Biochemist: The target is a DUF6894 family protein from an unclassified Sphingomonas: MQRFFIHVWNGTGFVPDEEGQELPGPEAAVETAIDSVRSIVSEDARYGLIDLDGRVRVDDARGQTVAELAFRDAFTLRLEGDGS

The starting nanobody, numbered sequentially along the chain, is: QVQLVESGGGLVQPGGSLRLSCAASGSTSSDYPRGWYRQAPGKQRELVAHIASEATIYYADSVKGRFTISRDNAKNTVYLQMNSLKPEDTAVYYCNEIRNAANPFDFDPDNPYASWGQGTQVTVSS

This is the structural model for those sequences.
């Protein structure tokens, strides 16, 4: 178990993760970050807003960055006429 | 059917630098994540760095601060800038591309949607 910190920048500004979270390793921390982004965007979507203008940064207990993740990269978007 | 070709490997002294390139041709897309893996003799292939976009990047603990992954979508090429090289970095370096990744980070080397290059040797020795 290691402690990781998932910091968020979104439409409300910067939301630091001051407490952190005990997780088995950096892969689990990245999965937790993906789930957090999906939760944030889904909550806004309940009120008619899909706001992908955000990102998260996963830091370890030494303050080193494990990963960064843009909100938009947590989703695959399909739009009418988009065959890609 | 994507083809991935690594280049830029070679012999370098400890503390030196190399820049690896991975050019993609065929059925490739700028939306598909790319990664660099390495395999030393007698060891398992390990993830070195992963890029889904310039804003979505992961580095293994052993290379943080020394290696930088980047992407040039106009050339369908990803790069690995390797600085402050150590003998422990000696390995064959492979790039991959992951079609239709469900998550921006995919660490499973057996992912059926992954396509792999042939590898390029990096040797760090006096």
């Amino acid at each position: 178990m290691q402690r990781f910190f998932i910091h968020v920048w979104n439409g409300t500004g910067f939301v630091p993760d001051e407490e952190g979270q005990e997780l088995p390793g950096p892969e689990a921390a990245v999965e937790t970050a993906i789930d957090s982004v999906r939760s944030i965007v889904s909550e806004d979507a309940r009120y008619g807003l899909i706001d992908l203008d955000g990102r998260v940064r996963v830091d370890d207990a030494r303050g080193q960055t494990v990963a960064e993740l843009a909100f938009r990269d947590a989703f695959t978007l399909r739009l009418e006429g988009d065959g890609s | 059917q994507v083809q991935l070709v690594e280049s830029g490997g070679g012999l370098v002294q400890p503390g030196g630098s190399l820049r690896l390139s991975c050019a993609a041709s065929g059925s490739t897309s700028s939306d598909y994540p790319r990664g660099w893996y390495r395999q030393a003799p007698g060891k398992q292939r390990e993830l070195v760095a992963h890029i889904a976009s310039e804003a979505t990047i992961y580095y293994a603990d052993s290379v943080k601060g020394r290696f930088t992954i980047s992407r040039d979508n106009a050339k369908n090429t990803v790069y690995l800038q390797m600085n402050s090289l150590k003998p422990e970095d000696t390995a064959v370096y492979y790039c991959n591309e992951i079609r239709n990744a469900a998550n921006p980070f995919d660490f499973d080397p057996d992912n059926p949607y992954a396509s792999w290059g042939q590898g390029t040797q990096v040797t760090v020795s006096s």

Structural biologist: Nothing here is measured; every structure and every effect on binding is a model's prediction.

Biochemist: The first round makes S53G/Y59H in the nanobody's CDR2. What happens?

Structural biologist: It is a predicted loss. Glycine loosens the backbone, and histidine is a smaller, more polar ring than tyrosine. Neither this variant nor the start docks reliably, so contacts cannot explain the result.

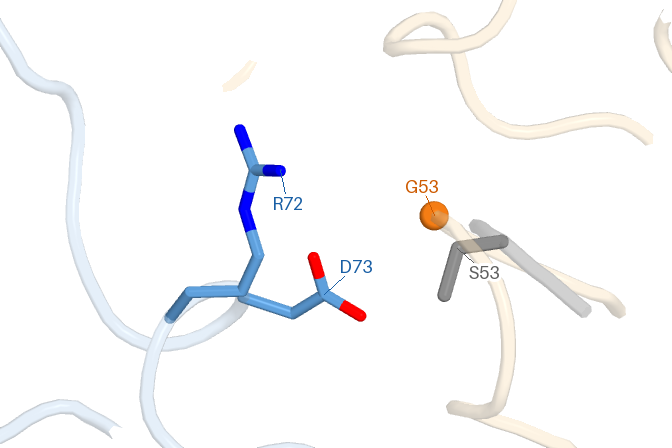
S53G near target R72 and D73, with the old side chain in gray, the new in orange and target residues in blue. Dashes in these pictures mark polar contacts in a single prediction; some don't hold up in repeat predictions, and the text doesn't count them.

Biochemist: And S53G/Y58D, also in CDR2?

Structural biologist: Predicted affinity is lower than for the start. Aspartate puts a negative charge where a broad aromatic ring was, which might suit this acidic target poorly, but the placement is still uncertain and either change could be responsible.

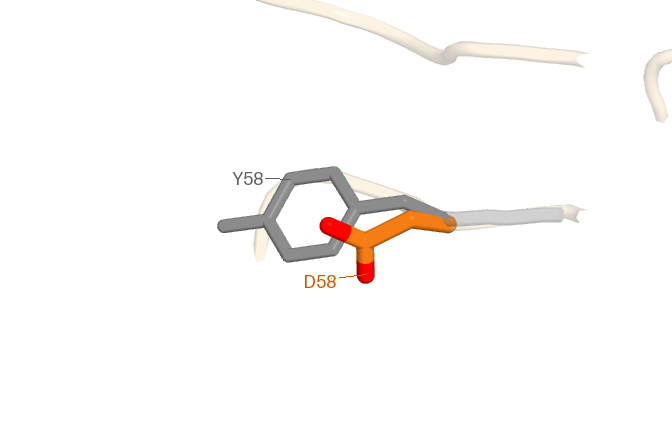
Y58D, with the old binder overlaid on the new pose and no target residue near enough to draw.

Biochemist: What does F105G/F107H do in CDR3?

Structural biologist: The modelled interaction gets weaker. Replacing both phenylalanines strips hydrophobic surface from the loop, though without a dependable complex I cannot say what either would touch.

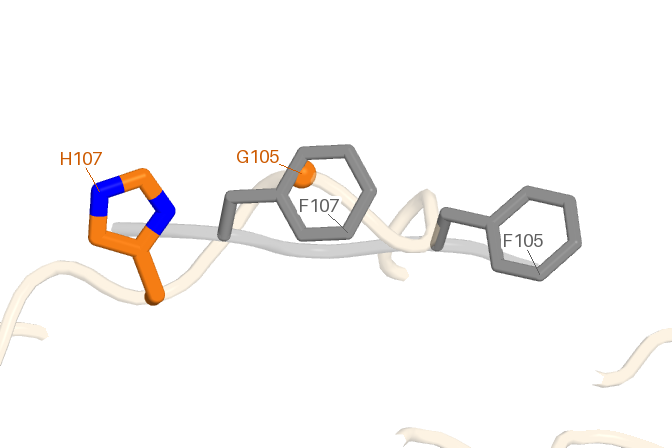
F105G/F107H, with the old binder overlaid on the new pose and no target residue close by.

Biochemist: Back in CDR2, how does T56E/Y59F fare?

Structural biologist: This is a predicted loss as well. Position 56 becomes longer and acidic while position 59 gives up its hydroxyl. The docking stays unresolved, and the two effects cannot be separated.

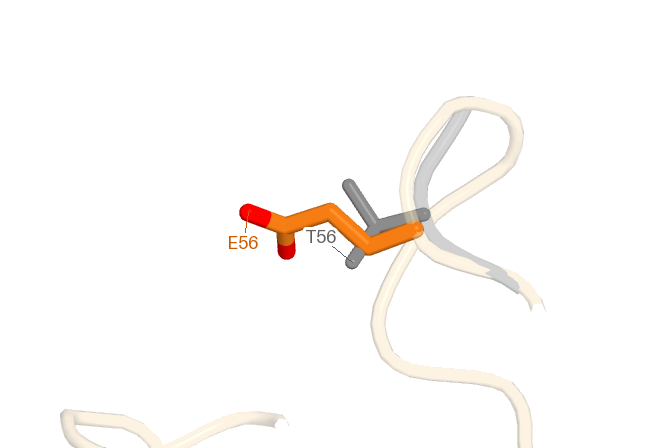
T56E, with the old binder overlaid on the new pose and no target residue within drawing range.

Biochemist: What about P104Q alone, in CDR3?

Structural biologist: The modelled interface deteriorates. Proline restrains a loop, whereas glutamine is flexible and polar. Lost rigidity is a possible cause, but there are no trustworthy contacts to check that against.

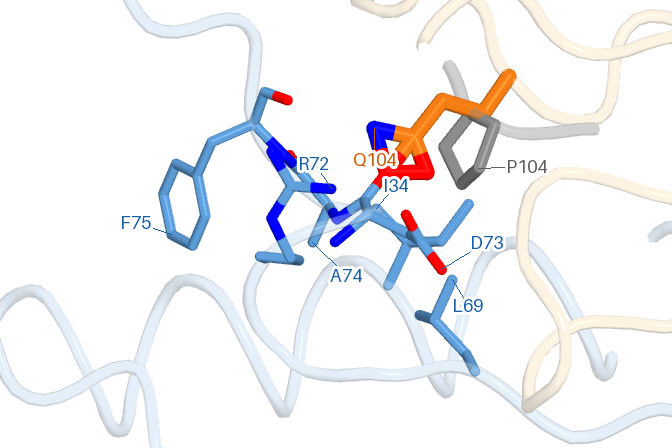
P104Q with target I34, L69 and R72 to F75.

Biochemist: And T56K/F105Y, spanning both loops?

Structural biologist: Again, predicted affinity is lower. A long, positive lysine in CDR2 and an extra hydroxyl in CDR3 leave the nanobody without a defined place on the target.

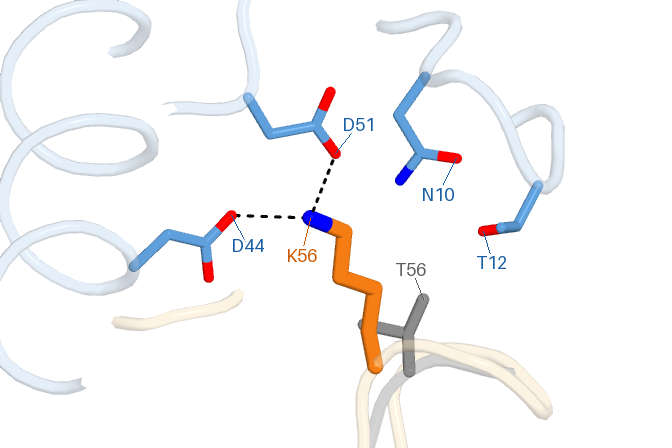
T56K with target N10, T12, D44 and D51, the old binder overlaid on the new pose.

Biochemist: Suppose CDR3 takes P104I/F105M.

Structural biologist: That gives a predicted loss. Both positions stay hydrophobic but trade rings for more mobile side chains. Shape may matter beyond greasiness, although the pose is too doubtful to show it.

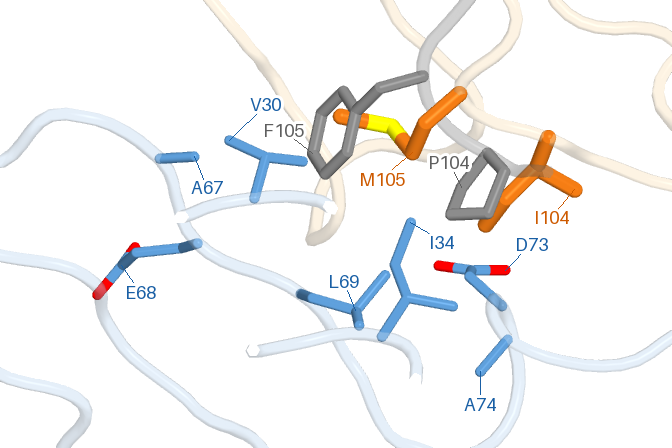
P104I/F105M among target V30, I34, L69 and D73.

Biochemist: How does Y58R in CDR2 compare with the start?

Structural biologist: The modelled interaction weakens. Arginine could in principle pair with the target's acidic residues, yet no convincing arrangement emerges.

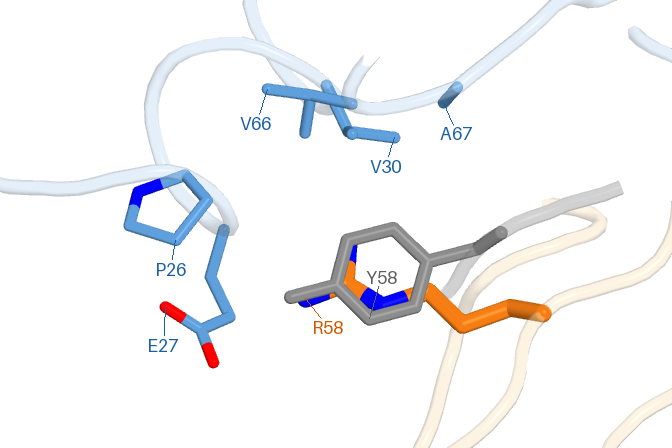
Y58R beside target P26, E27, V30, V66 and A67.

Biochemist: And S53R/Y58L in the same loop?

Structural biologist: Predicted affinity falls. A small hydroxyl gives way to a bulky cation, and an aromatic ring to a branched aliphatic group. With the complex still ill defined, I cannot blame either one.

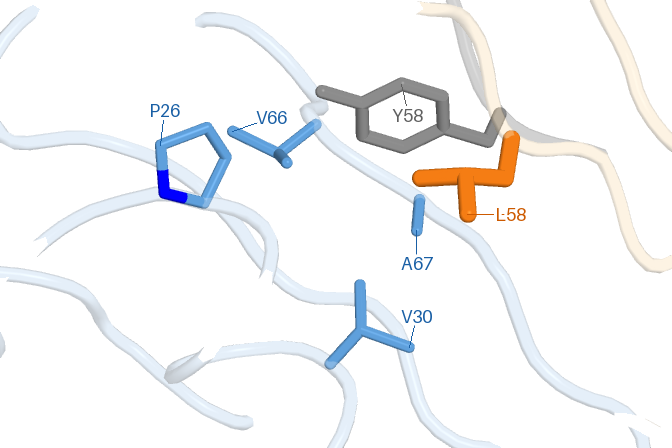
Y58L beside target P26, V30, V66 and A67.

Biochemist: What comes of F105L by itself, in CDR3?

Structural biologist: Another predicted loss, so the start remains the working design. Leucine is hydrophobic but smaller than phenylalanine and not flat. That hints at a preference for the ring, with no reliable contacts to confirm it.

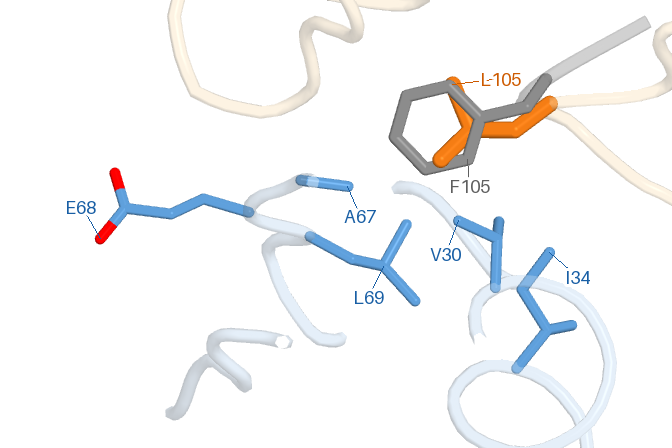
F105L with target V30, I34 and A67 to L69.

Biochemist: The next round makes I57Y in CDR2. What is the result?

Structural biologist: A large predicted gain, and it becomes the working design. Where the isoleucine version had no settled position, the nanobody now docks in a defined way. Its Y57 makes a backbone-to-backbone hydrogen bond with E68, on a target strand, and also lies against that glutamate and forms a further hydrogen bond to it.

Isoleucine has the same backbone groups, so I infer that the side chain makes the difference. Tyrosine offers both a flat face and a polar tip, which may hold CDR2 in register along the strand.

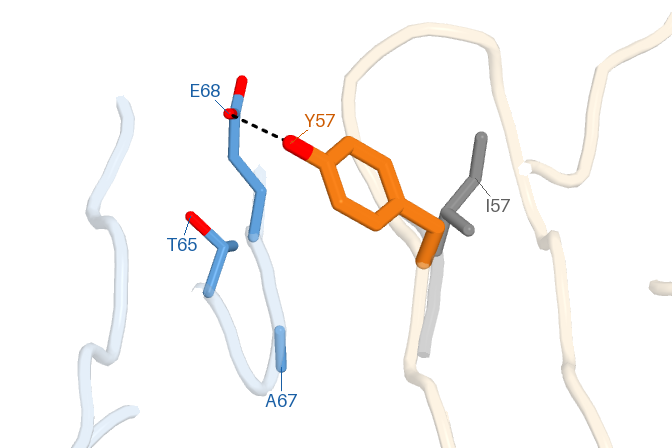
I57Y with target T65, A67 and E68.

Biochemist: And T56Y, one position earlier?

Structural biologist: The modelled interface deteriorates sharply, and the working design keeps threonine. The nanobody's T56 nestles against target L69 and D73, hydrogen bonding to D73 and to the backbone of A70. With tyrosine, the defined pose disappears. Threonine holds a hydroxyl and a methyl close to the backbone, probably suiting a tight, partly polar spot that a long ring cannot fit.

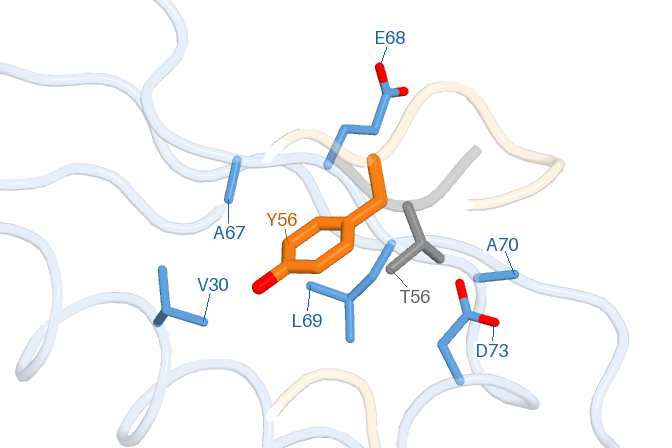
T56Y with target V30, A67 to A70 and D73.

Biochemist: What does A52F/Y58M do, both in CDR2?

Structural biologist: Predicted affinity is higher, and both changes are carried forward. The nanobody's A52 had no persistent contact, whereas F52 reaches target D73. M58 keeps the tyrosine's contacts with target P26, V30 and A67, giving up V66. A flexible, nonpolar methionine plausibly suits this hydrophobic patch between helix and strand.

Elsewhere, the nanobody's Y57 gains contact with target A67 and its framework D61 with target P26. Its K64 moves from target Q64 to D60, and its P104 loses target L69. Neither change appears alone, so the credit belongs to the pair.

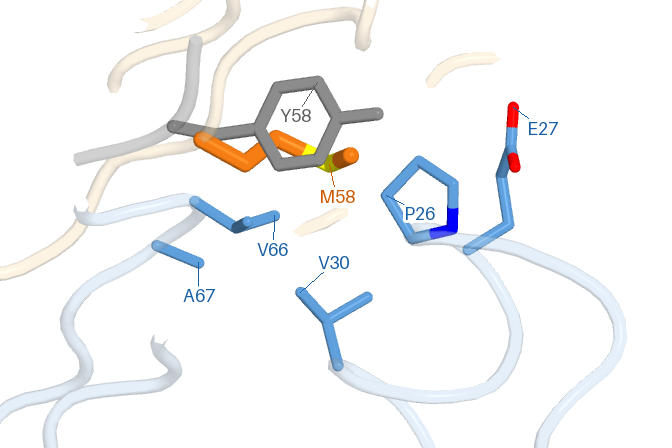
Y58M with target P26, E27, V30, V66 and A67.

Biochemist: What about R99P in CDR3?

Structural biologist: Predicted affinity is essentially unchanged, and the working design stays as it is. Neither arginine nor proline makes lasting contact with the target here, which may be why such a different side chain is tolerated.

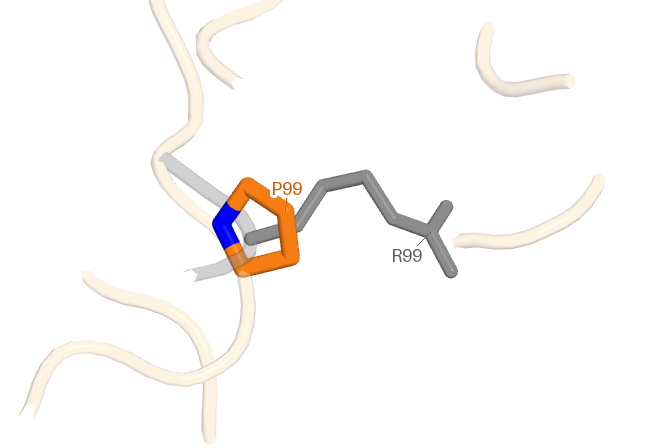
R99P, with no target residue near enough to be shown.

Biochemist: And R99P/F107I together in that loop?

Structural biologist: The modelled interface improves, and the working design takes both. P99 still has no stable target contact, and I107 rests against target E27 as the phenylalanine did. The differences lie nearby: the nanobody's N103 gains a hydrogen bond to target E31 and its P104 recovers target L69, while its Y57 loses target A67.

Perhaps the smaller side chain lets CDR3 settle against the helix. Since R99P alone was neutral, F107I seems to matter, but it may depend on the proline.

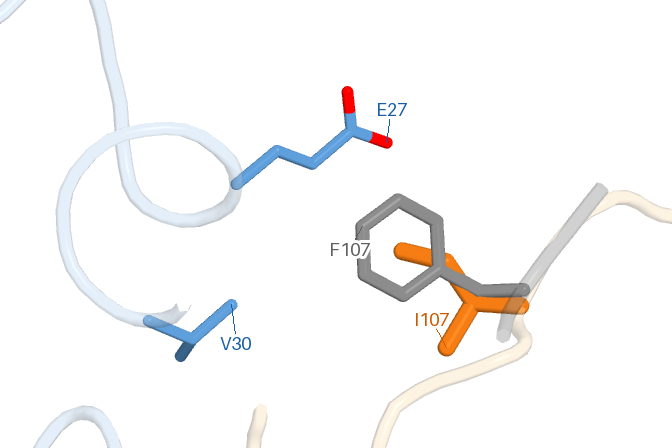
F107I beside target E27 and V30.

Biochemist: How does M58I in CDR2 turn out?

Structural biologist: It is a large predicted loss, so methionine stays. M58 sits against target P26, V30 and A67, but with isoleucine the docking is no longer reliable. Isoleucine is shorter and branches right beside the backbone, so it may crowd the strand or fail to reach the patch that both tyrosine and methionine cover.

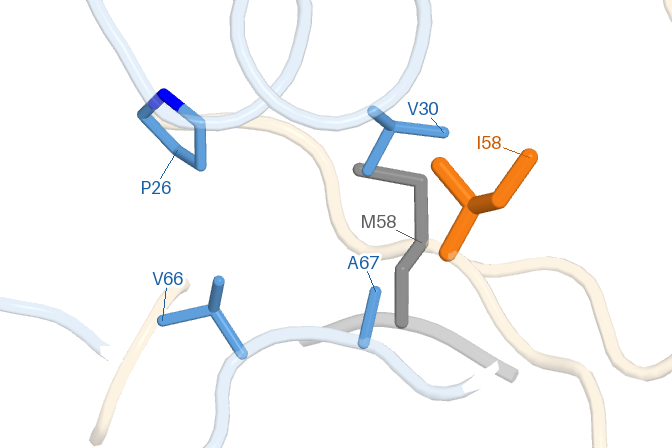
M58I with target P26, V30, V66 and A67.

Biochemist: Which design is best overall?

Structural biologist: The one carrying A52F/I57Y/Y58M/R99P/F107I, a large predicted gain over the start, with a confidently modelled interface: QVQLVESGGGLVQPGGSLRLSCAASGSTSSDYPRGWYRQAPGKQRELVAHIFSEATYMYADSVKGRFTISRDNAKNTVYLQMNSLKPEDTAVYYCNEIPNAANPFDIDPDNPYASWGQGTQVTVSS

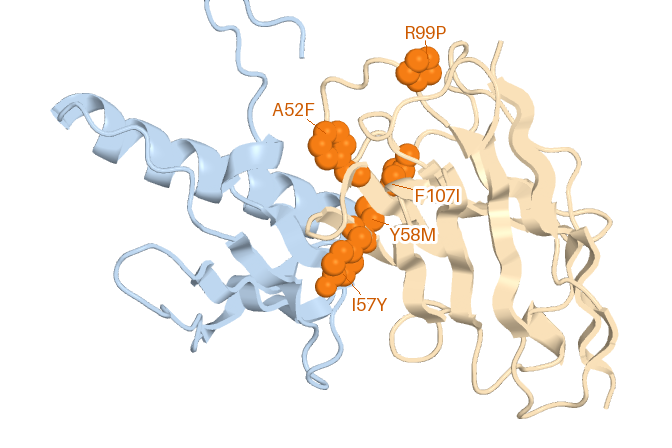
The final complex, with the target pale blue, the nanobody pale orange and side chains that differ from the start as orange spheres.

Biochemist: So what does this target want from a binder?

Structural biologist: The predictions favor a CDR2 that runs along the target's strand, with the nanobody's A55, Y57 and Y59 pairing backbone to backbone with target A70, E68 and V66. Tyrosine at 57 brings the clearest predicted gain. Small hydroxyl residues at 53 and 56 hydrogen bond to target D73, with F52 alongside, and a long, unbranched, nonpolar residue suits 58.

In CDR3, they favor P104 and F105 over the hydrophobic surface formed by target V30, I34 and L69, with N103 bonding to target E31 and I107 against target E27. From the framework, D61 hydrogen bonds to target Q2 and K64 forms a salt bridge with target D60.

The clearest things to avoid are a bulky ring at 56 and isoleucine at 57 or 58. The predictions also disfavor charge at 58 and replacing P104 or F105, though that evidence is weaker because it comes from designs with no settled pose.